# Substitutions in a nanobody against a head-to-tail stopper

Target, the head-to-tail stopper of Acrocarpospora macrocephala: MAGLPEIWLVHEVQVEPFAGAGAYGDTFGPAVTRAGFMEEKRRKIRDKNGAEVVSNSTFYTQLDHVADFPVGSRVAYAGRVSKVLTADRHDGAGLPLPSHLEVYLQ

Starting nanobody: QVQLVESGGGLVQAGDSLRLSCAASGRTSSILALGWFRQAPGKERERVASIHIRDGRIDYADSVKGRFTISRDNAKRTLYLQMNTLKPEDTAVYYCAALFSGFETYWGQGTQVTVSS

Co-folded model of the target and the binder:
Amino acid sequence: MAGLPEIWLVHEVQVEPFAGAGAYGDTFGPAVTRAGFMEEKRRKIRDKNGAEVVSNSTFYTQLDHVADFPVGSRVAYAGRVSKVLTADRHDGAGLPLPSHLEVYLQ
Amino acid sequence: QVQLVESGGGLVQAGDSLRLSCAASGRTSSILALGWFRQAPGKERERVASIHIRDGRIDYADSVKGRFTISRDNAKRTLYLQMNTLKPEDTAVYYCAALFSGFETYWGQGTQVTVSS
């Protein structure tokens, strides 16, 4: 499977996948470490409901990690914790484009 | 299309310094990152140093941290690698590379660096 070029994936994040809302706040699964490419660029994006929100950074990673980044997950990077606003799947669809995941962070 | 041409390689002794240059020509818009990579015989190509274009973040491999410095001169469209305190383990072909927004990587042809003890 053609994915992102591993040699550029120099940034590591710790992600605690969102597991649901509970009586005492949100619950999260165990933290995992994932390599990727972090781009600290402010963007206007659309969330799962179609509303415009502002993302402060985008974490590019392999598509195989999509299950780790549901909306609401906590991503720790460089001493800071950010919330996943959305994670967009980019399937190469048989074209010579790499398949990858774009994780938009608050 | 971008073309990347490395220069500055050669034979040096352990403890010496060397400066590699990478001249970029052609289309350079949409570059996300520039970097230096190296490949020793029988080994996989590894990242040595990279610069992320939008935010200026620089990342080094642990094995070169404190000894190598990556920099760029935008006016000359040139990427540099200053290599100080060279060791025989640094012997490799060094490649300049550019990562484009579509995650396509363009490579130079490489320059040989040989460090004798």
């Amino acid at each position: 499977m053609a994915g992102l070029p591993e040699i550029w994936l120099v940034h590591e994040v710790q992600v605690e996948p969102f597991a649901g809302a509970g009586a005492y706040g949100d619950t999260f699964g165990p933290a995992v470490t994932r390599a990727g490419f972090m781009e600290e660029k402010r963007r206007k994006i659309r969330d799962k409901n179609g509303a415009e929100v502002v993302s402060n950074s985008t974490f590019y990673t392999q598509l195989d990690h999509v299950a780790d980044f549901p909306v609401g997950s906590r991503v720790a990077y460089a001493g800071r914790v950010s919330k996943v606003l959305t994670a967009d799947r980019h399937d190469g669809a048989g074209l010579p484009l790499p398949s990858h995941l774009e994780v938009y962070l608050q | 299309q971008v073309q990347l041409v490395e220069s500055g390689g050669g034979l040096v002794q352990a403890g010496d310094s060397l400066r590699l240059s990478c001249a970029a020509s052609g289309r350079t818009s949409s570059i996300l990152a520039l970097g230096w990579f190296r490949q020793a015989p029988g080994k996989e190509r590894e990242r040595v140093a990279s610069i992320h274009i939008r935010d200026g973040r620089i990342d080094y491999a642990d094995s070169v941290k404190g000894r190598f410095t990556i920099s760029r001169d935008n006016a000359k469209r040139t990427l540099y690698l200053q290599m100080n305190t060279l060791k025989p383990e640094d012997t490799a072909v060094y490649y300049c590379a550019a990562l484009f927004s579509g995650f396509e990587t363009y490579w130079g042809q490489g320059t040989q660096v040989t460090v004798s003890s």

The site centres on target Trp8, in a helix, and target Phe37, on a strand. Binder Ala33 in CDR1 and Leu99 in CDR3 lie against both. CDR3 also reaches target Leu4, Pro5 and Tyr60, while CDR2 faces a more polar patch around target His11, Glu39, Lys41 and Tyr77. Numbering is sequential along each chain and follows no antibody scheme. All structures and binding effects described here are computed, not measured.

## His52Tyr

The His52Tyr mutant is predicted to bind about as well as the starting design. Either ring at this CDR2 position rests against target His11 and Phe37, so the larger tyrosine finds no new partner, and binder Arg54 loses its packing against target Lys41. The starting design remains the current lead.

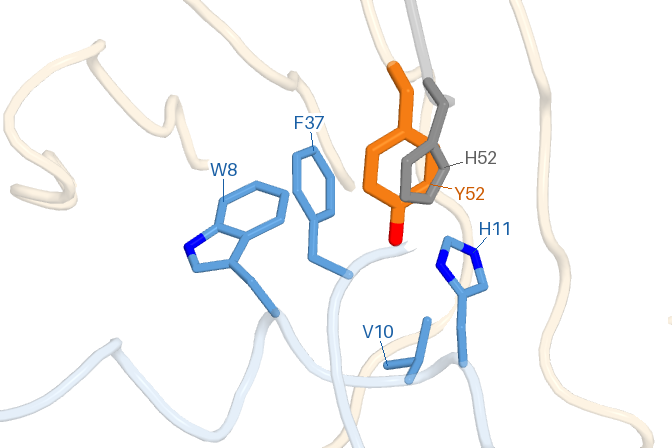
His52Tyr, with the old side chain in gray, the new one in orange, and target Trp8, Val10, His11 and Phe37 in blue. Throughout, dashed lines are the polar contacts of just the one model drawn; a bond that most other predictions lack is treated as absent in the text.

## Asp55Glu and Phe103Tyr

Together, Asp55Glu and Phe103Tyr give a worse predicted binder and are dropped. In the current lead, Asp55 only grazes target Glu40, whereas Phe103 sits against target Leu4, Pro5 and Tyr60. The mutant cannot be placed reliably. An added hydroxyl may suit that largely nonpolar patch poorly, but neither substitution is tested alone.

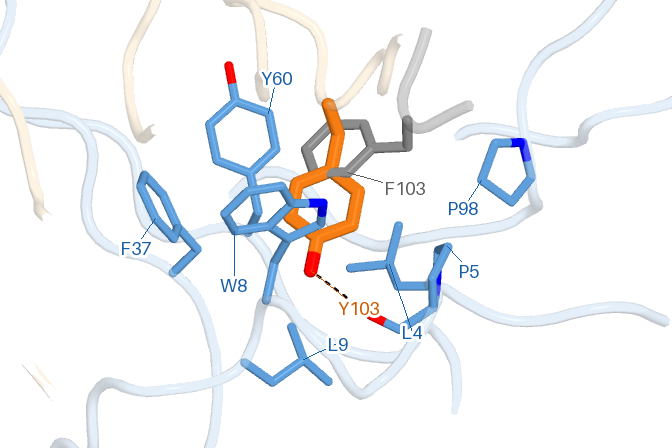
Phe103Tyr among target Leu4, Pro5, Tyr60 and Pro98.

## Leu34Arg, Arg54Glu and Arg57Asn

Combining Leu34Arg, Arg54Glu and Arg57Asn enhances computed affinity, and this mutant becomes the current lead. Binder position 34, in CDR1, stays marginal to target Trp8. In CDR2, Glu54 gives up a salt bridge to target Glu39 but removes a positive charge beside target Lys41, which it still touches. Asn57 loses the arginine's contact with target His11 and its hydrogen bond to target Tyr77, and binder Trp107 leaves target Ile7. Relief of charge repulsion might outweigh these losses, though the contacts do not clearly explain the gain.

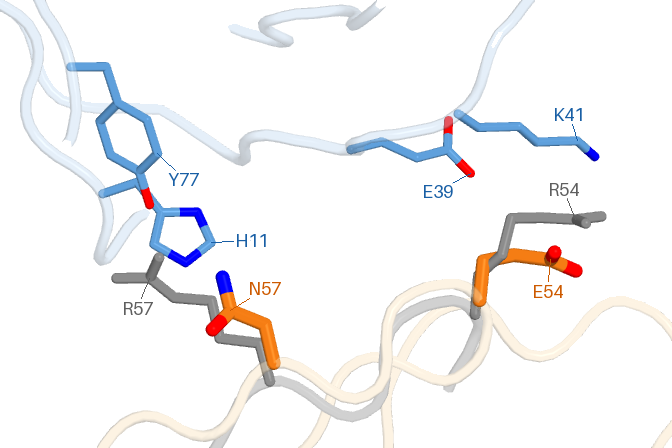
Arg57Asn and Arg54Glu with target His11, Glu39, Lys41 and Tyr77.

## Leu32Ile, Arg34Tyr and Leu99Phe

Leu32Ile, Arg34Tyr and Leu99Phe are expected to make the binder far looser than the current lead, which is retained. Beforehand, binder Leu32 touches target Phe37, Arg34 skims target Trp8, and Leu99 meets both rings. No dependable complex emerges afterwards, so this mutant cannot show which change is responsible.

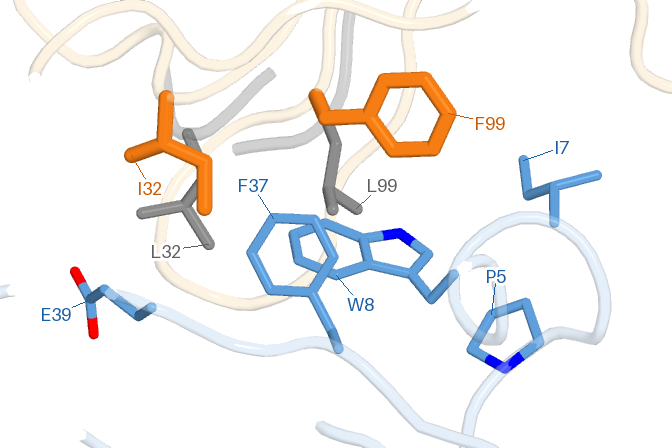
Leu99Phe and Leu32Ile near target Pro5, Trp8, Phe37 and Glu39.

## Leu99Phe

When Leu99Phe is made alone, predicted recognition of the target improves, and the substitution is kept. The CDR3 phenylalanine holds the leucine's contacts with target Trp8 and Phe37 and extends to target Pro5. A broad ring plausibly covers this nonpolar surface more fully. Elsewhere, binder His52 gains a hydrogen bond to target His11, and binder Trp107 returns to target Ile7. The preceding loss therefore seems to involve position 32 or 34.

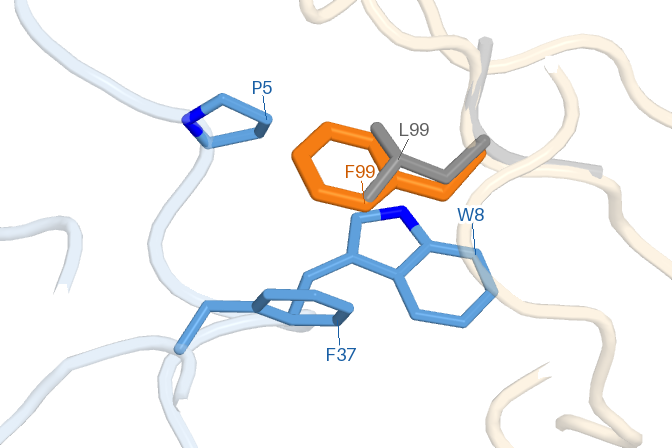
Leu99Phe beside target Pro5, Trp8 and Phe37.

## Phe103Leu

Phe103Leu reduces modelled target engagement and is not carried forward. The leucine touches the same target residues as the CDR3 phenylalanine (Leu4, Tyr60, Pro98 and His100), while binder His52 loses its hydrogen bond to target His11. The smaller, branched side chain may fill this space less well than a flat ring.

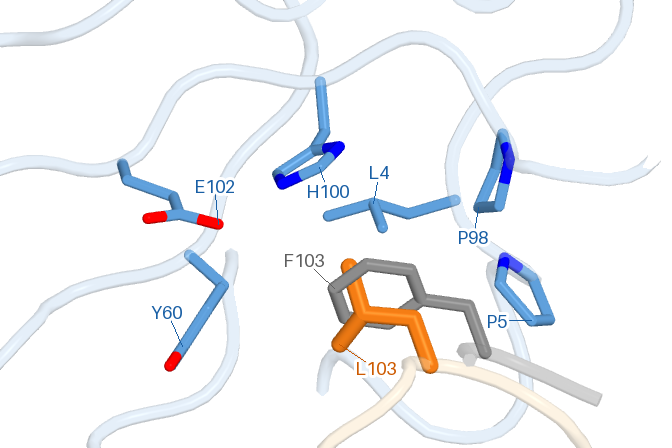
Phe103Leu with target Leu4, Tyr60, Pro98 and His100.

## Phe103Asn

The Phe103Asn mutant is predicted to bind far worse, so phenylalanine stays. Its ring lies among target Leu4, Tyr60, Pro98 and His100, whereas the mutant has no convincing bound arrangement. A short polar amide probably sacrifices the hydrophobic burial that leucine partly preserves.

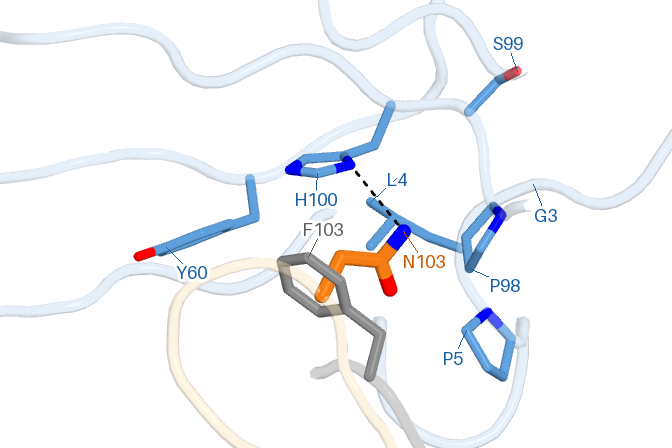
Phe103Asn near target Leu4, Pro5, Tyr60, Pro98 and His100.

## Glu54Ser and Asn57Arg

Glu54Ser with Asn57Arg yields a better predicted binder, which becomes the current lead. Binder position 54 trades contact with target Lys41 for packing against target Glu40 and a hydrogen bond to its backbone. Binder Asn57 has no stable partner, while the restored arginine again lies against target His11 and hydrogen-bonds to target Tyr77. Both changes look useful, but their contributions cannot be separated.

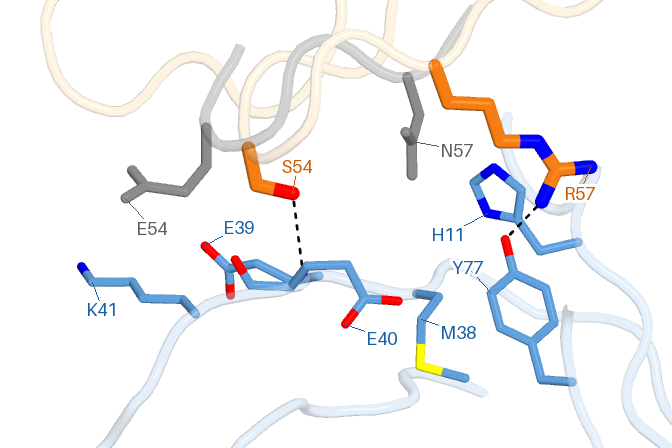
Glu54Ser and Asn57Arg with target His11, Glu40, Lys41 and Tyr77.

## Ser50Asp

Ser50Asp sharply reduces computed affinity and is discarded. Binder Ser50, in CDR2, only brushes target Trp8, and the mutant gives no trustworthy pose. One possible cause is the cost of burying a carboxylate near the nonpolar target Trp8 and Val10.

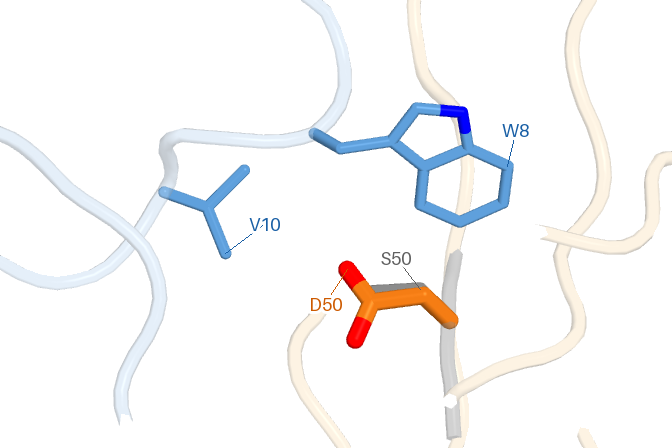
Ser50Asp laid onto the earlier design's pose, with target Trp8 and Val10.

## His52Thr

His52Thr is expected to make the binder tighter, and it joins the current lead. Threonine keeps the packing against target His11 and Phe37, and replaces the histidine's hydrogen bond to the target Met38 backbone with one to His11. Binder Arg57 now also packs against target Tyr77, and binder Asp59 hydrogen-bonds to target His11. A smaller polar residue may let CDR2 settle more closely.

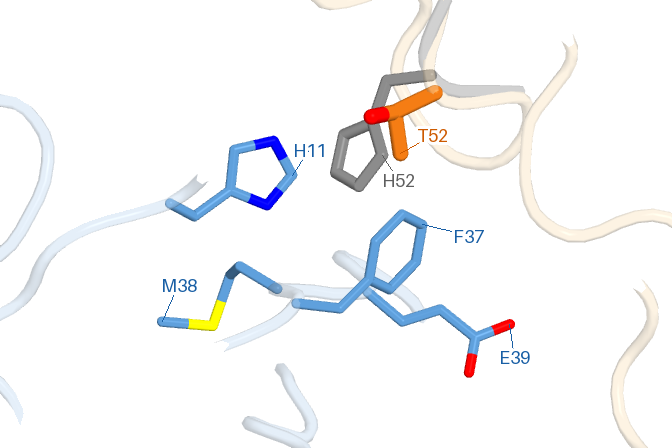
His52Thr beside target His11, Phe37, Met38 and Glu39.

## Ser50Asn, Arg57Lys and Ala98Asn

With Ser50Asn, Arg57Lys and Ala98Asn, predicted recognition deteriorates greatly, and none is kept. Binder Ser50 and Ala98 lie at the fringe of target Trp8, while Arg57 engages target His11 and Tyr77. The mutant's placement is uncertain. The larger amides could crowd the tryptophan, or lysine could fail to reproduce the arginine's flat, hydrogen-bonding tip.

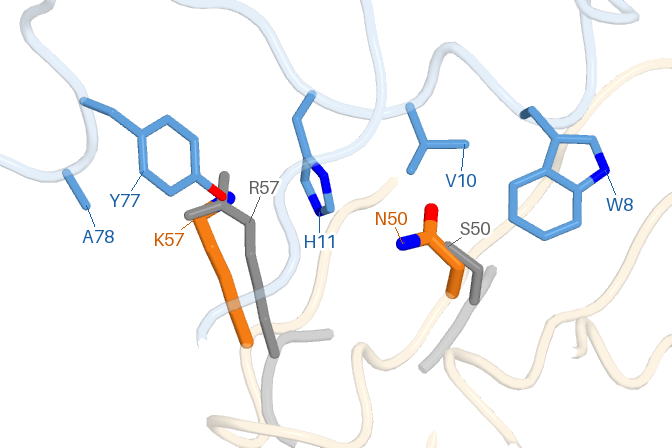
Arg57Lys and Ser50Asn with target Trp8, Val10, His11 and Tyr77.

## Thr52Ile

Modelled engagement is reduced by Thr52Ile, so threonine remains. Isoleucine still touches target His11 and Phe37, but lacks a hydroxyl and loses the hydrogen bond to His11. Binder Ser54 and Arg57 also lose packing against target Glu40 and Tyr77, respectively, although Arg57 gains a hydrogen bond to the target Met38 backbone. Nonpolar contact alone appears less suitable here.

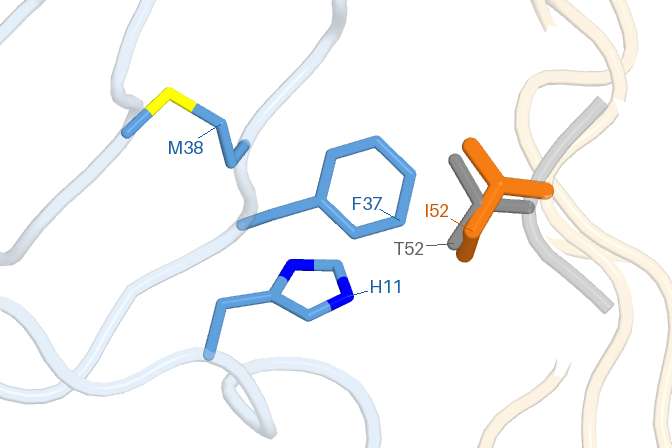
Thr52Ile beside target His11, Phe37 and Met38.

## Thr52Val and Gly102Met

The mutant carrying Thr52Val and Gly102Met is predicted to bind far worse and is set aside. It has no well-defined binding mode. Valine lacks the hydroxyl that binder Thr52 can offer target His11, and methionine adds bulk where Gly102, in CDR3, passes close to target Leu97 and Pro98. Either could contribute.

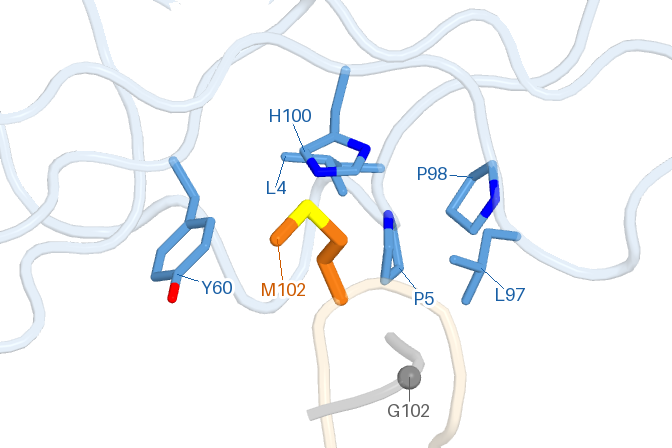
Gly102Met laid onto the earlier design's pose, near target Leu4, Tyr60, Leu97 and Pro98.

## Ala33Trp, Arg57Val and Gly102Met

Ala33Trp, Arg57Val and Gly102Met give a much poorer predicted binder, leaving the current lead unchanged. Binder Ala33 fits against target Trp8 and Phe37, where an indole may have no room. Valine cannot supply the arginine's hydrogen bond to target Tyr77, and methionine again enlarges position 102. Without a reliable complex, these explanations remain conjecture.

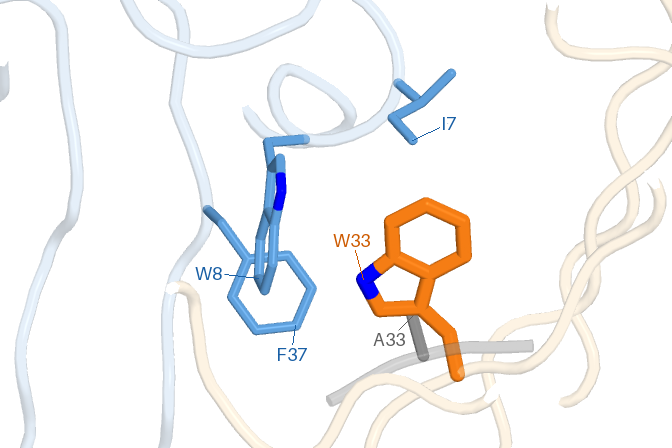
Ala33Trp with target Ile7, Trp8 and Phe37.

## Phe99Leu

The reversion Phe99Leu lowers computed affinity and is not adopted. Leucine retains target Trp8 and Phe37 but no longer reaches target Pro5. Binder Phe103 shifts its contacts from target Pro98 and His100 to target Pro5 and Phe37, suggesting that the ring at 99 also helps position its neighbour.

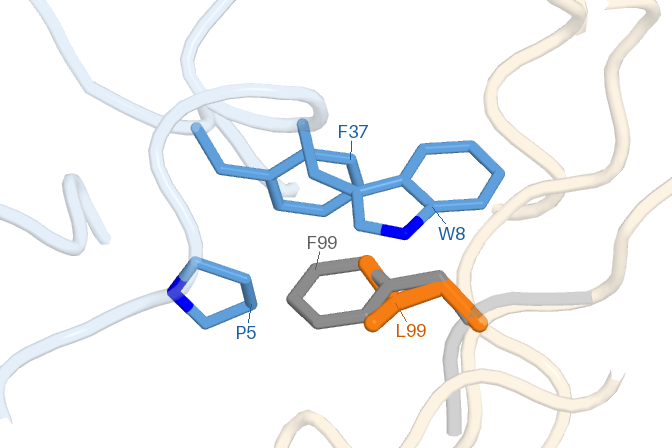
Phe99Leu beside target Pro5, Trp8 and Phe37.

## Thr52Asn

Thr52Asn is expected to leave binding roughly as tight as before, and the current lead keeps threonine. Asparagine maintains packing against target His11 and Phe37, and hydrogen-bonds to the target Met38 backbone instead of His11. Compact polar residues seem able to use either partner.

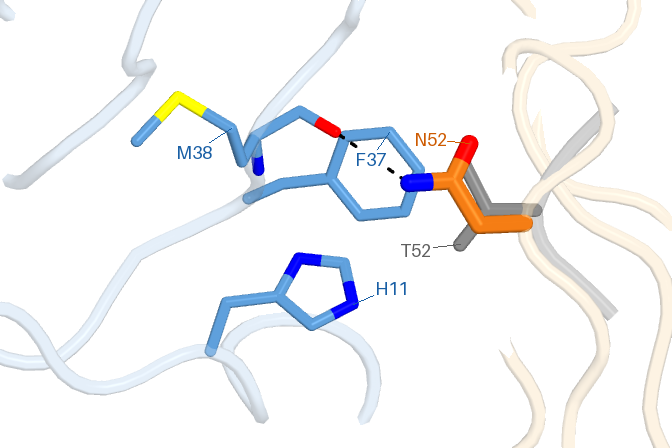
Thr52Asn beside target His11, Phe37 and Met38.

## Leu32Ile

If Leu32Ile is made alone, predicted recognition deteriorates severely, so leucine stays. Both isomers touch target Phe37, and the contacts do not explain the loss. Branching nearer the backbone might disturb CDR1. This substitution could also account for the poor result when it accompanies Arg34Tyr and Leu99Phe.

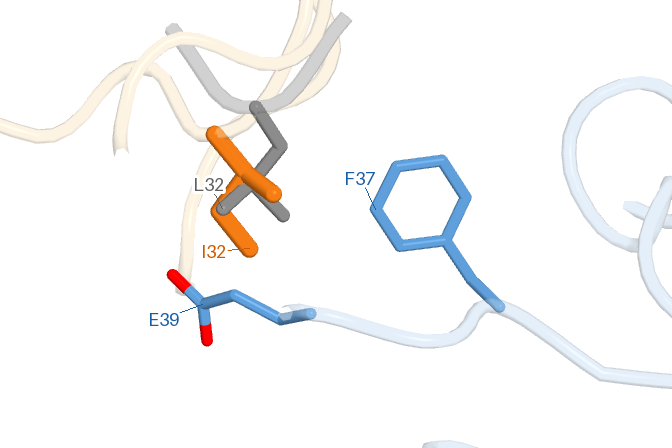
Leu32Ile with target Phe37 and Glu39.

## Leu34Arg, His52Thr, Arg54Ser and Leu99Phe together

The best design carries these four net substitutions. Its interface is modelled with confidence, and it is predicted to bind far better than the starting nanobody.

Final sequence: QVQLVESGGGLVQAGDSLRLSCAASGRTSSILARGWFRQAPGKERERVASITISDGRIDYADSVKGRFTISRDNAKRTLYLQMNTLKPEDTAVYYCAAFFSGFETYWGQGTQVTVSS

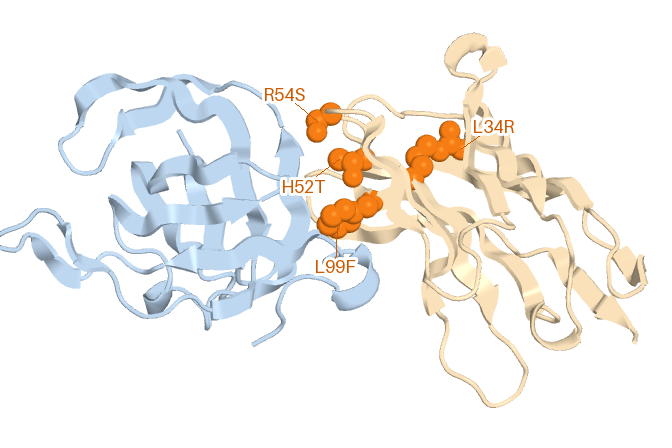
The final complex, with the target in pale blue, the binder in pale orange and the side chains that differ from the start as orange spheres.

The predictions favor a nonpolar enclosure around target Trp8 and Phe37, formed by binder Leu32, Ala33, Ala97 and Phe99. Binder Thr105 adds a hydrogen bond to target Trp8, and the binder's framework Phe37 and Trp107 cover target Ile7. Phenylalanine is preferred to leucine at both binder 99 and 103, and leucine to isoleucine at 32.

In CDR2, they favor a compact hydrogen-bonding residue at 52, threonine or asparagine, with Ser54 and Arg57 supported as a pair facing target Glu40, His11 and Tyr77. Binder Arg34 is carried along without evidence of its own benefit.

The predictions argue against aspartate at binder 50, isoleucine at 52 and asparagine at 103. Added bulk at binder 33, 98 or 102 also warrants caution, although that evidence comes only from combined substitutions.